The site on this Pedobacter response regulator posed a problem of mixed chemistry: a largely helical surface with exposed hydrophobic side chains, bordered by aspartates and a glutamate. A binder had to cover the greasy part without leaving the neighbouring acids stripped of water and unpaired. All structures and binding outcomes described here came from computation, not from experiment.

The target sequence was: MEKKILVIDDNADILELVTMILELDGFEVVSSKNGLETESLVAEHKPDAILLDVLLGNVDGRYLCHLVKSNSETSHIPVIMISASHAARSIQEGYCQPDDFVSKPFDIDDLVFRIRKLL

The starting binder, a 120-residue nanobody, was: QVQLVESGGGLVQAGGSLRLSCAASGSGVTYILMGWYRQAPGKQREVVATSTDGGRTRYADSVKGRFTISRDNDKNTVDLQMNNLKPEDTADYYCRAFAVSSSSEFEFYWGQGTQVTVSS

Backbone model:
């Protein structure tokens, strides 16, 4: 059974890199550059894990993480937040409870390891 | 700024071998992934093999066991040894690099490509 990963990042080249590596490692990948699609993609595809960038243009990925974790139908899905911001590495109390947090730039093999740990 | 210089393409008989080489030039970046893609006539471009800076290699199913990617992090080169070549391996082969600058920004590069033709 192939695990399905949802990847949300507004940088097309990062999406391509992560998608390619995950697919070569045997994952099914759904991706979007548009953070506003996150809830509908989760409902439609029912991913086994979510990689979610913090800075998604006009939407904050931490808010999207909150929406996923506060919905009883989706709260079980592991969320890894990805961010270049040092302030975002410090999870603000009571806003979002991601399962893991990864800084940009990231080691691609470490990212895959962290995903597998949560599956 | 980074440039990728490819070499090693050409014409080869089926069953033969070729070695492609790609050298990345540029300072102030770390190459987190280097790899090879190909585009056969009438087909979409596809990944062939990748190597991360930590040395992990990954291959498309169609080339596993026949192709070997190797990377020299000191020279920033990535080579693709292609053995037991088949006519369906005929394609333009492209080097690709994913890098991180000293300012922690991702940078992405393509080579110009090198043609491989495998005759039956």
């Amino acid at each position: 059974m192939e695990k399905k990963i949802l990847v949300i990042d507004d940088n097309a080249d990062i999406l391509e890199l992560v998608t390619m590596i995950l697919e070569l490692d045997g994952f099914e990948v759904v991706s979007s550059k548009n953070g506003l699609e996150t809830e509908s993609l989760v409902a439609e595809h029912k991913p086994d894990a979510i990689l979610l960038d913090v800075l998604l243009g006009n939407v904050d990925g931490r808010y999207l993480c909150h929406l996923v974790k506060s919905n009883s139908e989706t709260s079980h899905i592991p969320v890894i937040m990805i961010s270049a911001s040092h302030a975002a590495r410090s999870i603000q109390e009571g806003y979002c409870q991601p399962d893991d947090f990864v800084s940009k730039p990231f080691d691609i093999d470490d990212l895959v390891f962290r995903i597998r740990k949560l599956l | 700024q980074v440039q990728l210089v490819e070499s090693g393409g050409g014409l080869v008989q089926a069953g033969g071998s070729l070695r492609l080489s790609c050298a990345a030039s540029g300072s102030g970046v770390t190459y987190i992934l280097m790899g090879w893609y190909r585009q056969a006539p009438g087909k979409q471009r596809e990944v062939v093999a990748t190597s991360t800076d930590g040395g992990r290699t990954r291959y498309a199913d169609s080339v596993k066991g026949r192709f070997t990617i190797s990377r020299d992090n000191d020279k920033n080169t990535v080579d693709l040894q292609m053995n037991n070549l088949k006519p369906e391996d005929t394609a333009d082969y492209y080097c690709r690099a994913f890098a991180v600058s000293s300012s922690s920004e991702f940078e992405f590069y393509w080579g110009q490509g090198t043609q491989v033709t495998v005759s039956s």

Residues are numbered sequentially along each chain, not by an antibody scheme. At the start, the binder's Leu33 (CDR1), Tyr37 and Val47 (framework) and Thr50 (CDR2) gathered around the target's Met20. CDR2 also faced the target's Asp25 and Asp109, while CDR3 reached from its Asp13 to the loop around its Pro105. Each round mutated the parent sequence, meaning the best design up to that point.

The first round, p.Ile32Asn + p.Arg56Leu + p.Arg58Lys, was predicted to be severely damaging. In the parent, both CDR2 arginines formed salt bridges to the target's Asp25, Arg58 also paired with its Asp109, and Ile32 grazed its Leu17. The variant could not be placed reliably. Weakening that charge network may have contributed, but the mutations could not be judged separately.

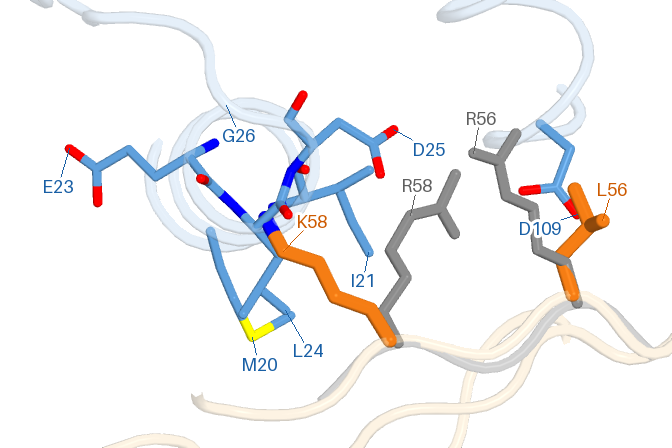
Binder p.Arg58Lys and p.Arg56Leu, overlaid on the parent's pose near target Asp25 and Asp109, with old side chains gray, new ones orange and target residues blue. Each close-up shows one of several predicted models, with close polar atoms joined by dashes; the text goes by what most predictions agree on, which may be fewer bonds.

With p.Phe106Leu + p.Glu107Lys, both in CDR3, the nanobody was more likely to bind, by the model. Leucine only brushed the target's Ile14 and Pro105, where phenylalanine had rested firmly, and Lys107 came lightly against its Asp13. The binder's Phe108 gained a backbone hydrogen bond to that aspartate, although Arg96 lost its salt bridge there. Exchanging a negative charge for a positive one plausibly suited this acidic edge. Both mutations entered the parent sequence.

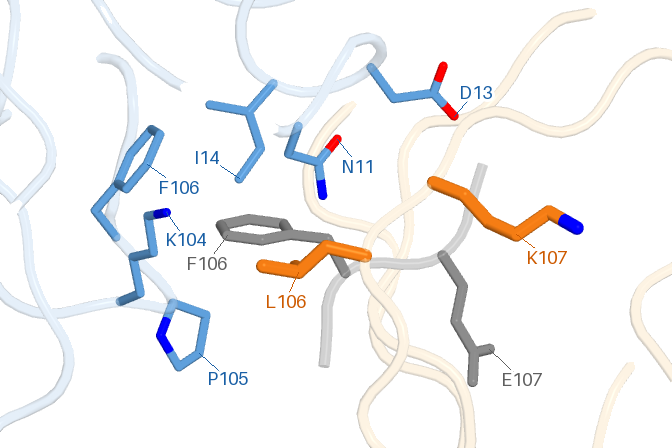
Binder p.Phe106Leu and p.Glu107Lys beside target Asp13, Ile14 and Pro105.

The CDR2 pair p.Thr50Lys + p.Thr52Ala left the design far less likely to bind, by the model. Thr50 had lain against the target's Met20, while Thr52 touched its Ile108 and hydrogen-bonded to its Asp109. No dependable complex emerged. Alanine cannot make that side-chain bond, and lysine probably brought a charge onto hydrophobic surface.

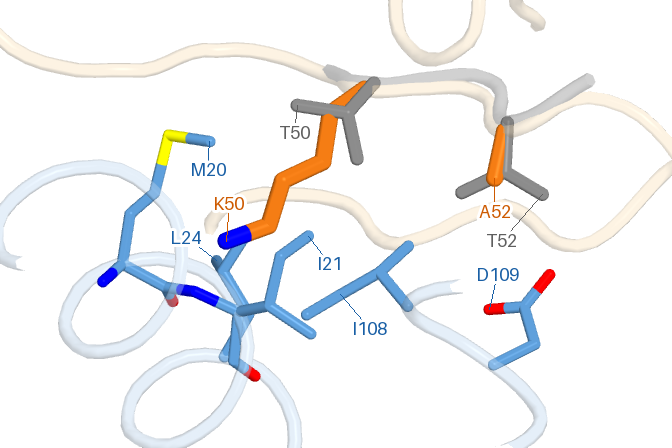
Binder p.Thr50Lys and p.Thr52Ala, overlaid on the parent's pose near target Met20, Ile108 and Asp109.

Next came p.Leu33Glu + p.Thr52Tyr + p.Leu106Phe, predicted to be very damaging. Leu33 had covered the target's Leu17, Met20 and Ile21, an unfriendly setting for a carboxylate, and tyrosine may have been too large for Thr52's place. Phe106 merely restored a starting residue, making it a weaker suspect, though the uncertain pose prevented a firm diagnosis.

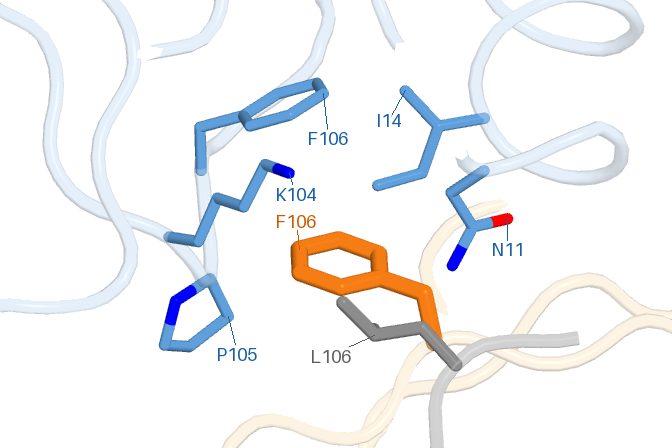
Binder p.Leu106Phe near target Ile14, Lys104, Pro105 and Phe106.

The combination p.Thr30Arg + p.Ile32Leu + p.Leu106Gln was predicted to be advantageous. In CDR1, Arg30 reached just to the target's Pro105, where threonine had made no lasting contact, and Leu32 skimmed its Pro105, Phe106 and Ile108. Gln106 settled more firmly on the proline than leucine had, and the binder's Leu33 gained the target's Ile108. Better coverage of this nonpolar stretch may explain the gain, and all three were carried forward.

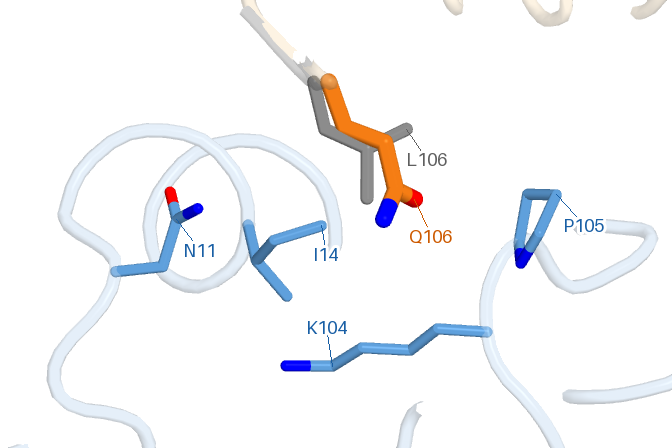
Binder p.Leu106Gln beside target Ile14, Lys104 and Pro105.

A heavily damaging effect was predicted for p.Leu33Ile + p.Gly54Val + p.Phe108Leu. Ile33 no longer reached the target's Met20 and Ile21, and Leu108 lost the aromatic ring's contact with its Leu17. Position 54 stayed clear of the target, but neighbouring Thr52 lost its hold on the target's Ile108 and Asp109. Hydrophobicity alone was apparently not enough without the matching shape.

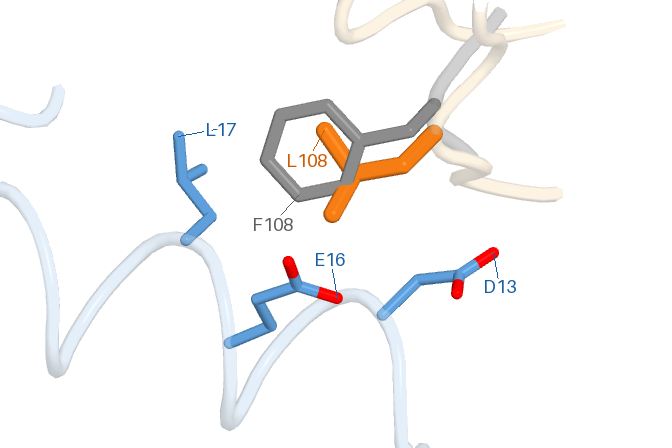
Binder p.Phe108Leu near target Asp13, Glu16 and Leu17.

After p.Lys107Ser + p.Phe108Tyr, the nanobody was less likely to bind, by the model. Tyrosine kept phenylalanine's contacts and serine grazed the target's Asp13 as lysine had, yet the binder's Leu33 and Tyr37 slipped off the target's Met20. Either the lost positive charge or the added hydroxyl could have been responsible.

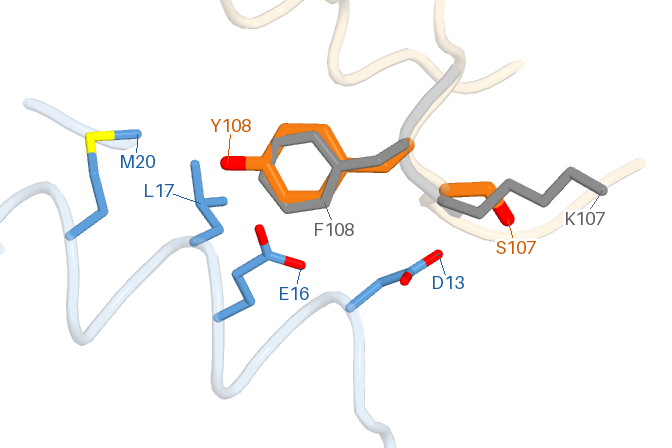
Binder p.Phe108Tyr and p.Lys107Ser near target Asp13, Glu16, Leu17 and Met20.

The round with p.Arg30Thr + p.Gln106Trp was predicted to be damaging. Tryptophan spread beyond the target's Pro105 to its Ile14, Lys104 and Phe106, while Thr30 gave up arginine's light touch on the proline. The wider contact did not explain the result; losing a positive charge near an acidic target, or accommodating a rigid ring, may have outweighed it.

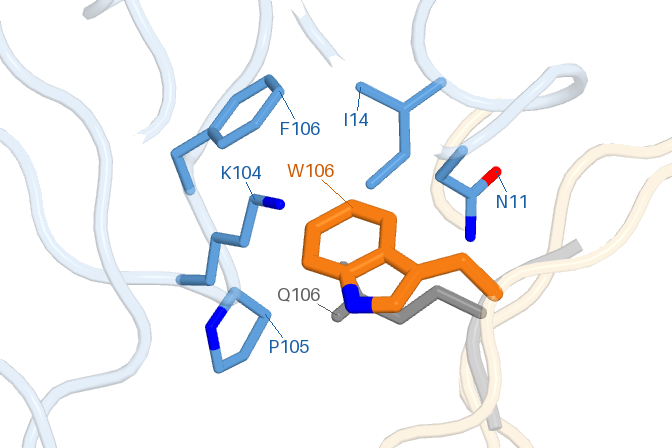
Binder p.Gln106Trp beside target Ile14, Lys104, Pro105 and Phe106.

By the model, p.Phe98Tyr + p.Phe108Leu made binding less likely. Residue 98, in CDR3, traded the target's Asp13 for its Ile108. Leu108 still touched that aspartate but lost the backbone hydrogen bond and the contacts with the target's Glu16 and Leu17, suggesting that the smaller side chain left this helix poorly covered.

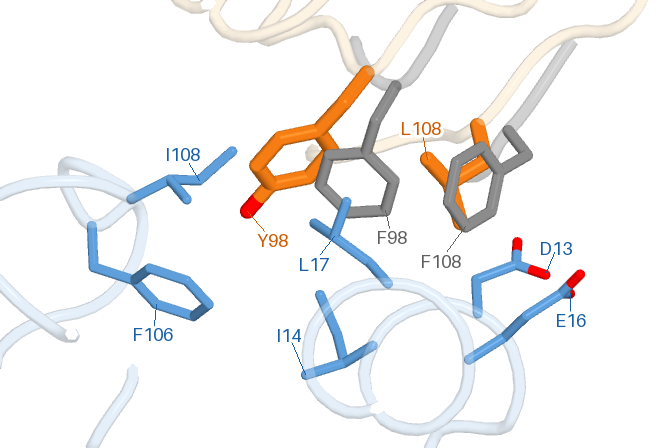
Binder p.Phe98Tyr and p.Phe108Leu near target Asp13, Ile14, Glu16 and Leu17.

For p.Thr52Asn + p.Phe108Arg, the predicted effect was strongly damaging. Arg108 formed salt bridges with the target's Asp13 and Glu16, but lost its Leu17 and the backbone hydrogen bond. Asn52 still hydrogen-bonded to the target's Asp109 without threonine's nonpolar contacts, and Leu33 came away from its Met20 and Ile108. New ion pairs apparently could not repay the lost packing.

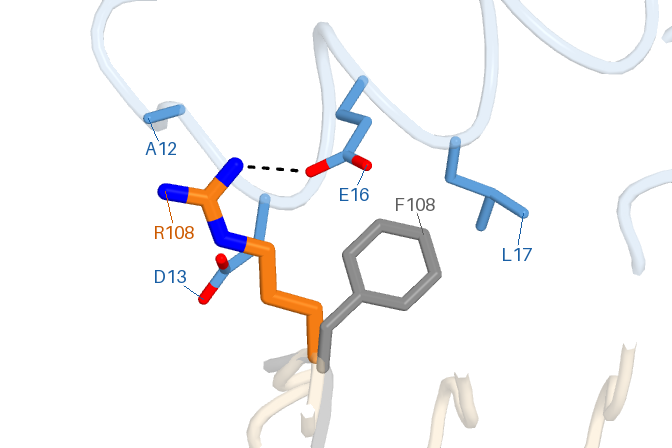
Binder p.Phe108Arg facing target Asp13, Glu16 and Leu17.

Introducing p.Arg56Ile + p.Gln106Met made the design more likely to bind, by the model. Ile56 stayed against the target's Asp109 but gave up the salt bridge to its Asp25, and Arg58 lost its pairing with Asp109. Methionine extended from the target's Pro105 to its Ile14, Lys104 and Phe106, and Leu32 settled onto its Ile108. A flexible nonpolar chain may have fitted where tryptophan had reached the same residues with more bulk. Both mutations joined the parent sequence.

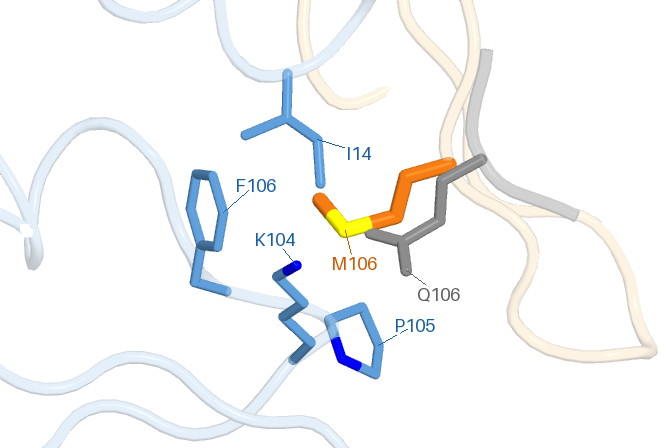
Binder p.Gln106Met beside target Ile14, Lys104, Pro105 and Phe106.

The set p.Thr50Leu + p.Tyr59Ile + p.Arg96Tyr was predicted to be highly damaging. Leu50 added the target's Ile21 and Leu24 to its contacts, Tyr96 exchanged a salt bridge with the target's Glu16 for contact with its Met20, and position 59 remained marginal. The binder's Leu33 and Tyr37 lost that methionine, so the newcomers may have crowded out existing packing while leaving an acid unpaired.

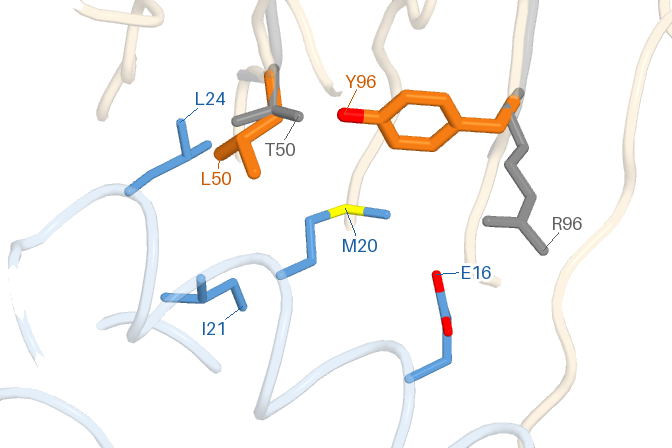
Binder p.Thr50Leu and p.Arg96Tyr near target Glu16, Met20, Ile21 and Leu24.

With p.Arg30Lys + p.Leu32Val + p.Arg96Lys, binding became less likely, by the model. Lys96 kept the salt bridge to the target's Glu16 and Val32 still met its Ile108, but Lys30 had no lasting contact and Leu33 shifted from the target's Ile108 to its Leu17. These small changes offered no clear explanation.

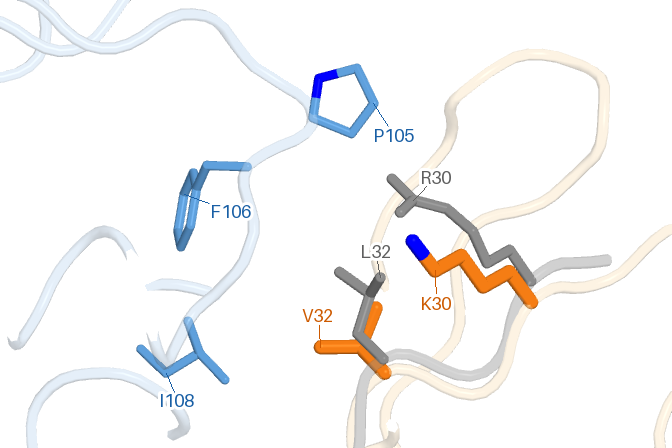
Binder p.Leu32Val and p.Arg30Lys near target Pro105, Phe106 and Ile108.

The pair p.Tyr31Phe + p.Ile56Arg was predicted to be tolerated, with essentially no change, and was not adopted. Position 31, in CDR1, had no stable contact either way. Arg56 recovered its salt bridge to the target's Asp25 but sat near its like-charged Arg116, and Leu32 lost the target's Ile108. This hinted that the earlier gain owed more to Met106 than to Ile56.

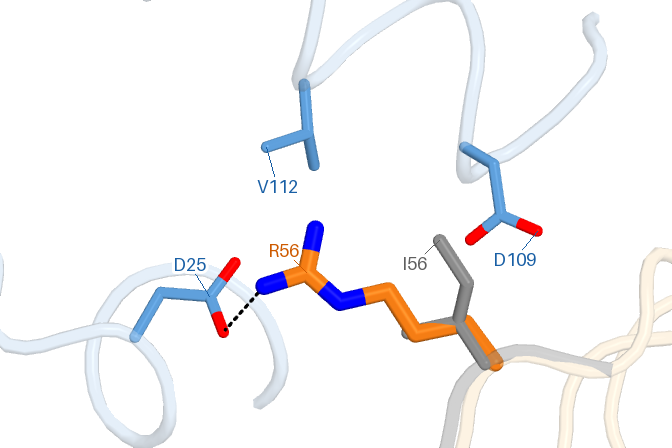
Binder p.Ile56Arg near target Asp25, Asp109 and Val112.

The model rated p.Leu33Asn + p.Arg58Tyr + p.Tyr59Lys far less likely to bind. Leu33 had covered the target's Met20, Ile21 and Ile108, Arg58 had paired with its Asp25, and Tyr59 had only skimmed its Leu24. No trustworthy pose was found, plausibly because a central hydrophobe and a salt bridge were removed together.

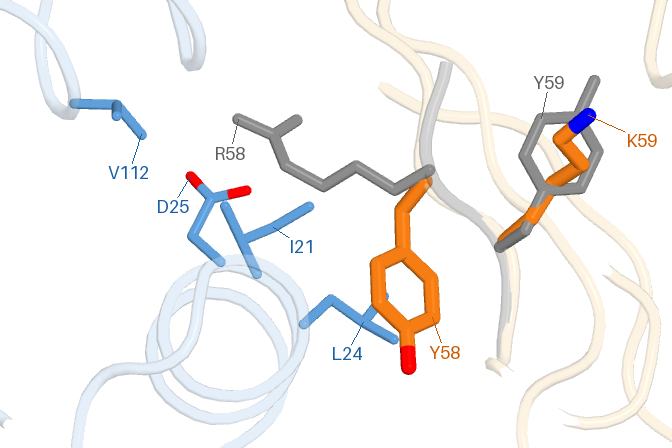
Binder p.Arg58Tyr and p.Tyr59Lys, overlaid on the parent's pose near target Ile21, Leu24 and Asp25.

Combining p.Arg58Lys + p.Phe98Met + p.Lys107Asn was predicted to be severely damaging. Lys58 kept the salt bridge to the target's Asp25 but lost its Ile21. Met98 and Asn107 both withdrew from the target's Asp13, while Leu33 and Tyr37 left its Met20. The loosening appeared to be spread across the interface.

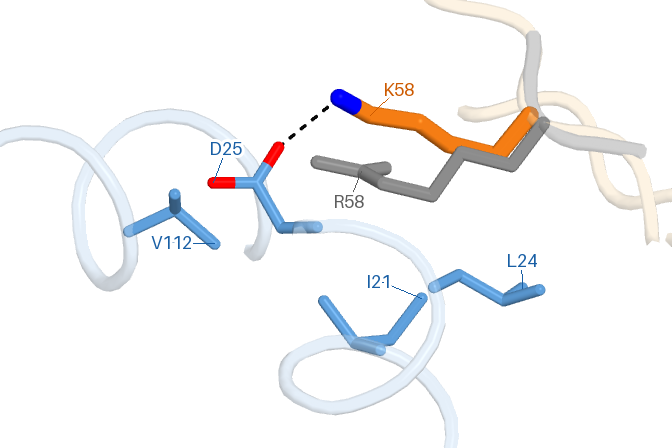
Binder p.Arg58Lys beside target Ile21, Leu24 and Asp25.

In CDR2, p.Ile56Val + p.Arg58Lys made the nanobody less likely to bind, by the model. Val56 still met the target's Asp109, and Lys58 reproduced arginine's contacts with its Ile21, Leu24 and Asp25. The contacts therefore gave no reason, though arginine's broad, flat guanidinium group may cover this edge better than an amine.

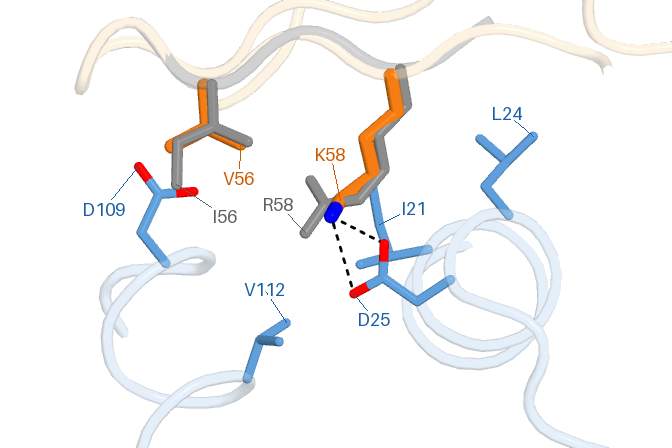
Binder p.Arg58Lys and p.Ile56Val near target Ile21, Leu24, Asp25 and Asp109.

The mutations p.Tyr59Met + p.Phe108Ile were predicted to be damaging. Met59 grazed the target's Leu24 as tyrosine had. The binder's new Ile108 kept the backbone hydrogen bond but fell short of the target's Leu17, while Tyr37 lost the target's Met20 and Met106 lost its Ile14. An aliphatic side chain again seemed a poor substitute for the ring.

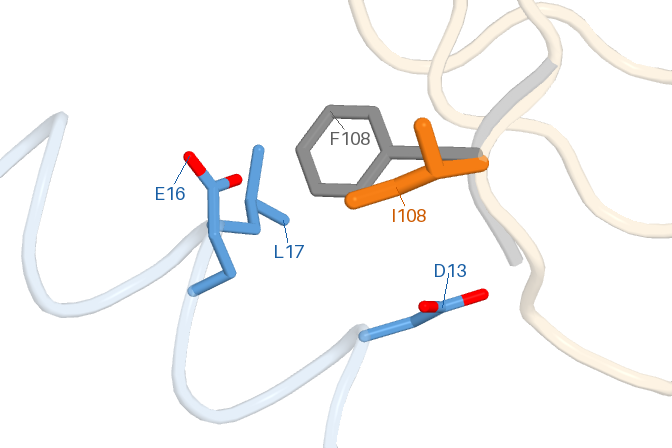
Binder p.Phe108Ile near target Asp13, Glu16 and Leu17.

The best design overall carried p.Thr30Arg + p.Ile32Leu + p.Arg56Ile + p.Phe106Met + p.Glu107Lys. It was far more likely to bind than the starting nanobody, by the model, and its interface was predicted with confidence.

Its sequence was: QVQLVESGGGLVQAGGSLRLSCAASGSGVRYLLMGWYRQAPGKQREVVATSTDGGITRYADSVKGRFTISRDNDKNTVDLQMNNLKPEDTADYYCRAFAVSSSSEMKFYWGQGTQVTVSS

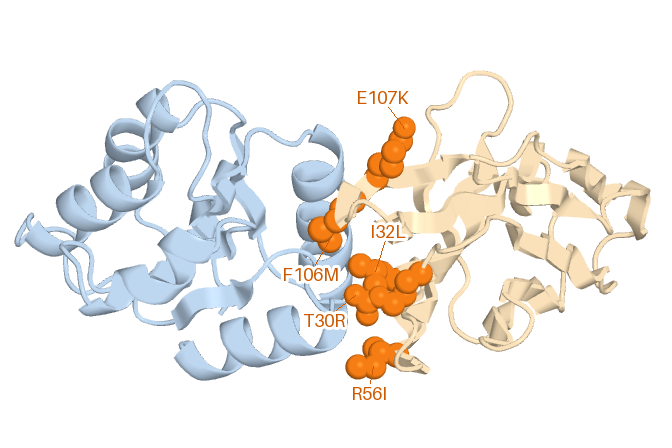
The final complex, with the target pale blue, the binder pale orange and side chains that differ from the start shown as orange spheres.

The predictions favored a closely fitted hydrophobic centre, although no mutation was tested alone. The binder's Leu33, Tyr37, Val47 and small Thr50 enclosed the target's Met20, with Leu32 and Leu33 covering its Ile108. Binder Phe98 and Phe108 lay over the target's Asp13 and Leu17, and every variant replacing either ring was predicted to bind less well. Flexible, nonpolar methionine at binder position 106 suited the target's Ile14 and Pro105 loop.

At the acidic rim, the predictions favored binder Thr52 against the target's Asp109, Arg58 against its Asp25 and Arg96 against its Glu16, with Arg30 and Lys107 as peripheral positive charges. Position 56 accepted isoleucine or arginine. They argued against polar or charged residues at binder position 33, extra bulk at 50 or 52, lysine in place of the interface arginines, and salt bridges gained at the expense of packing on the target's Leu17 and Met20.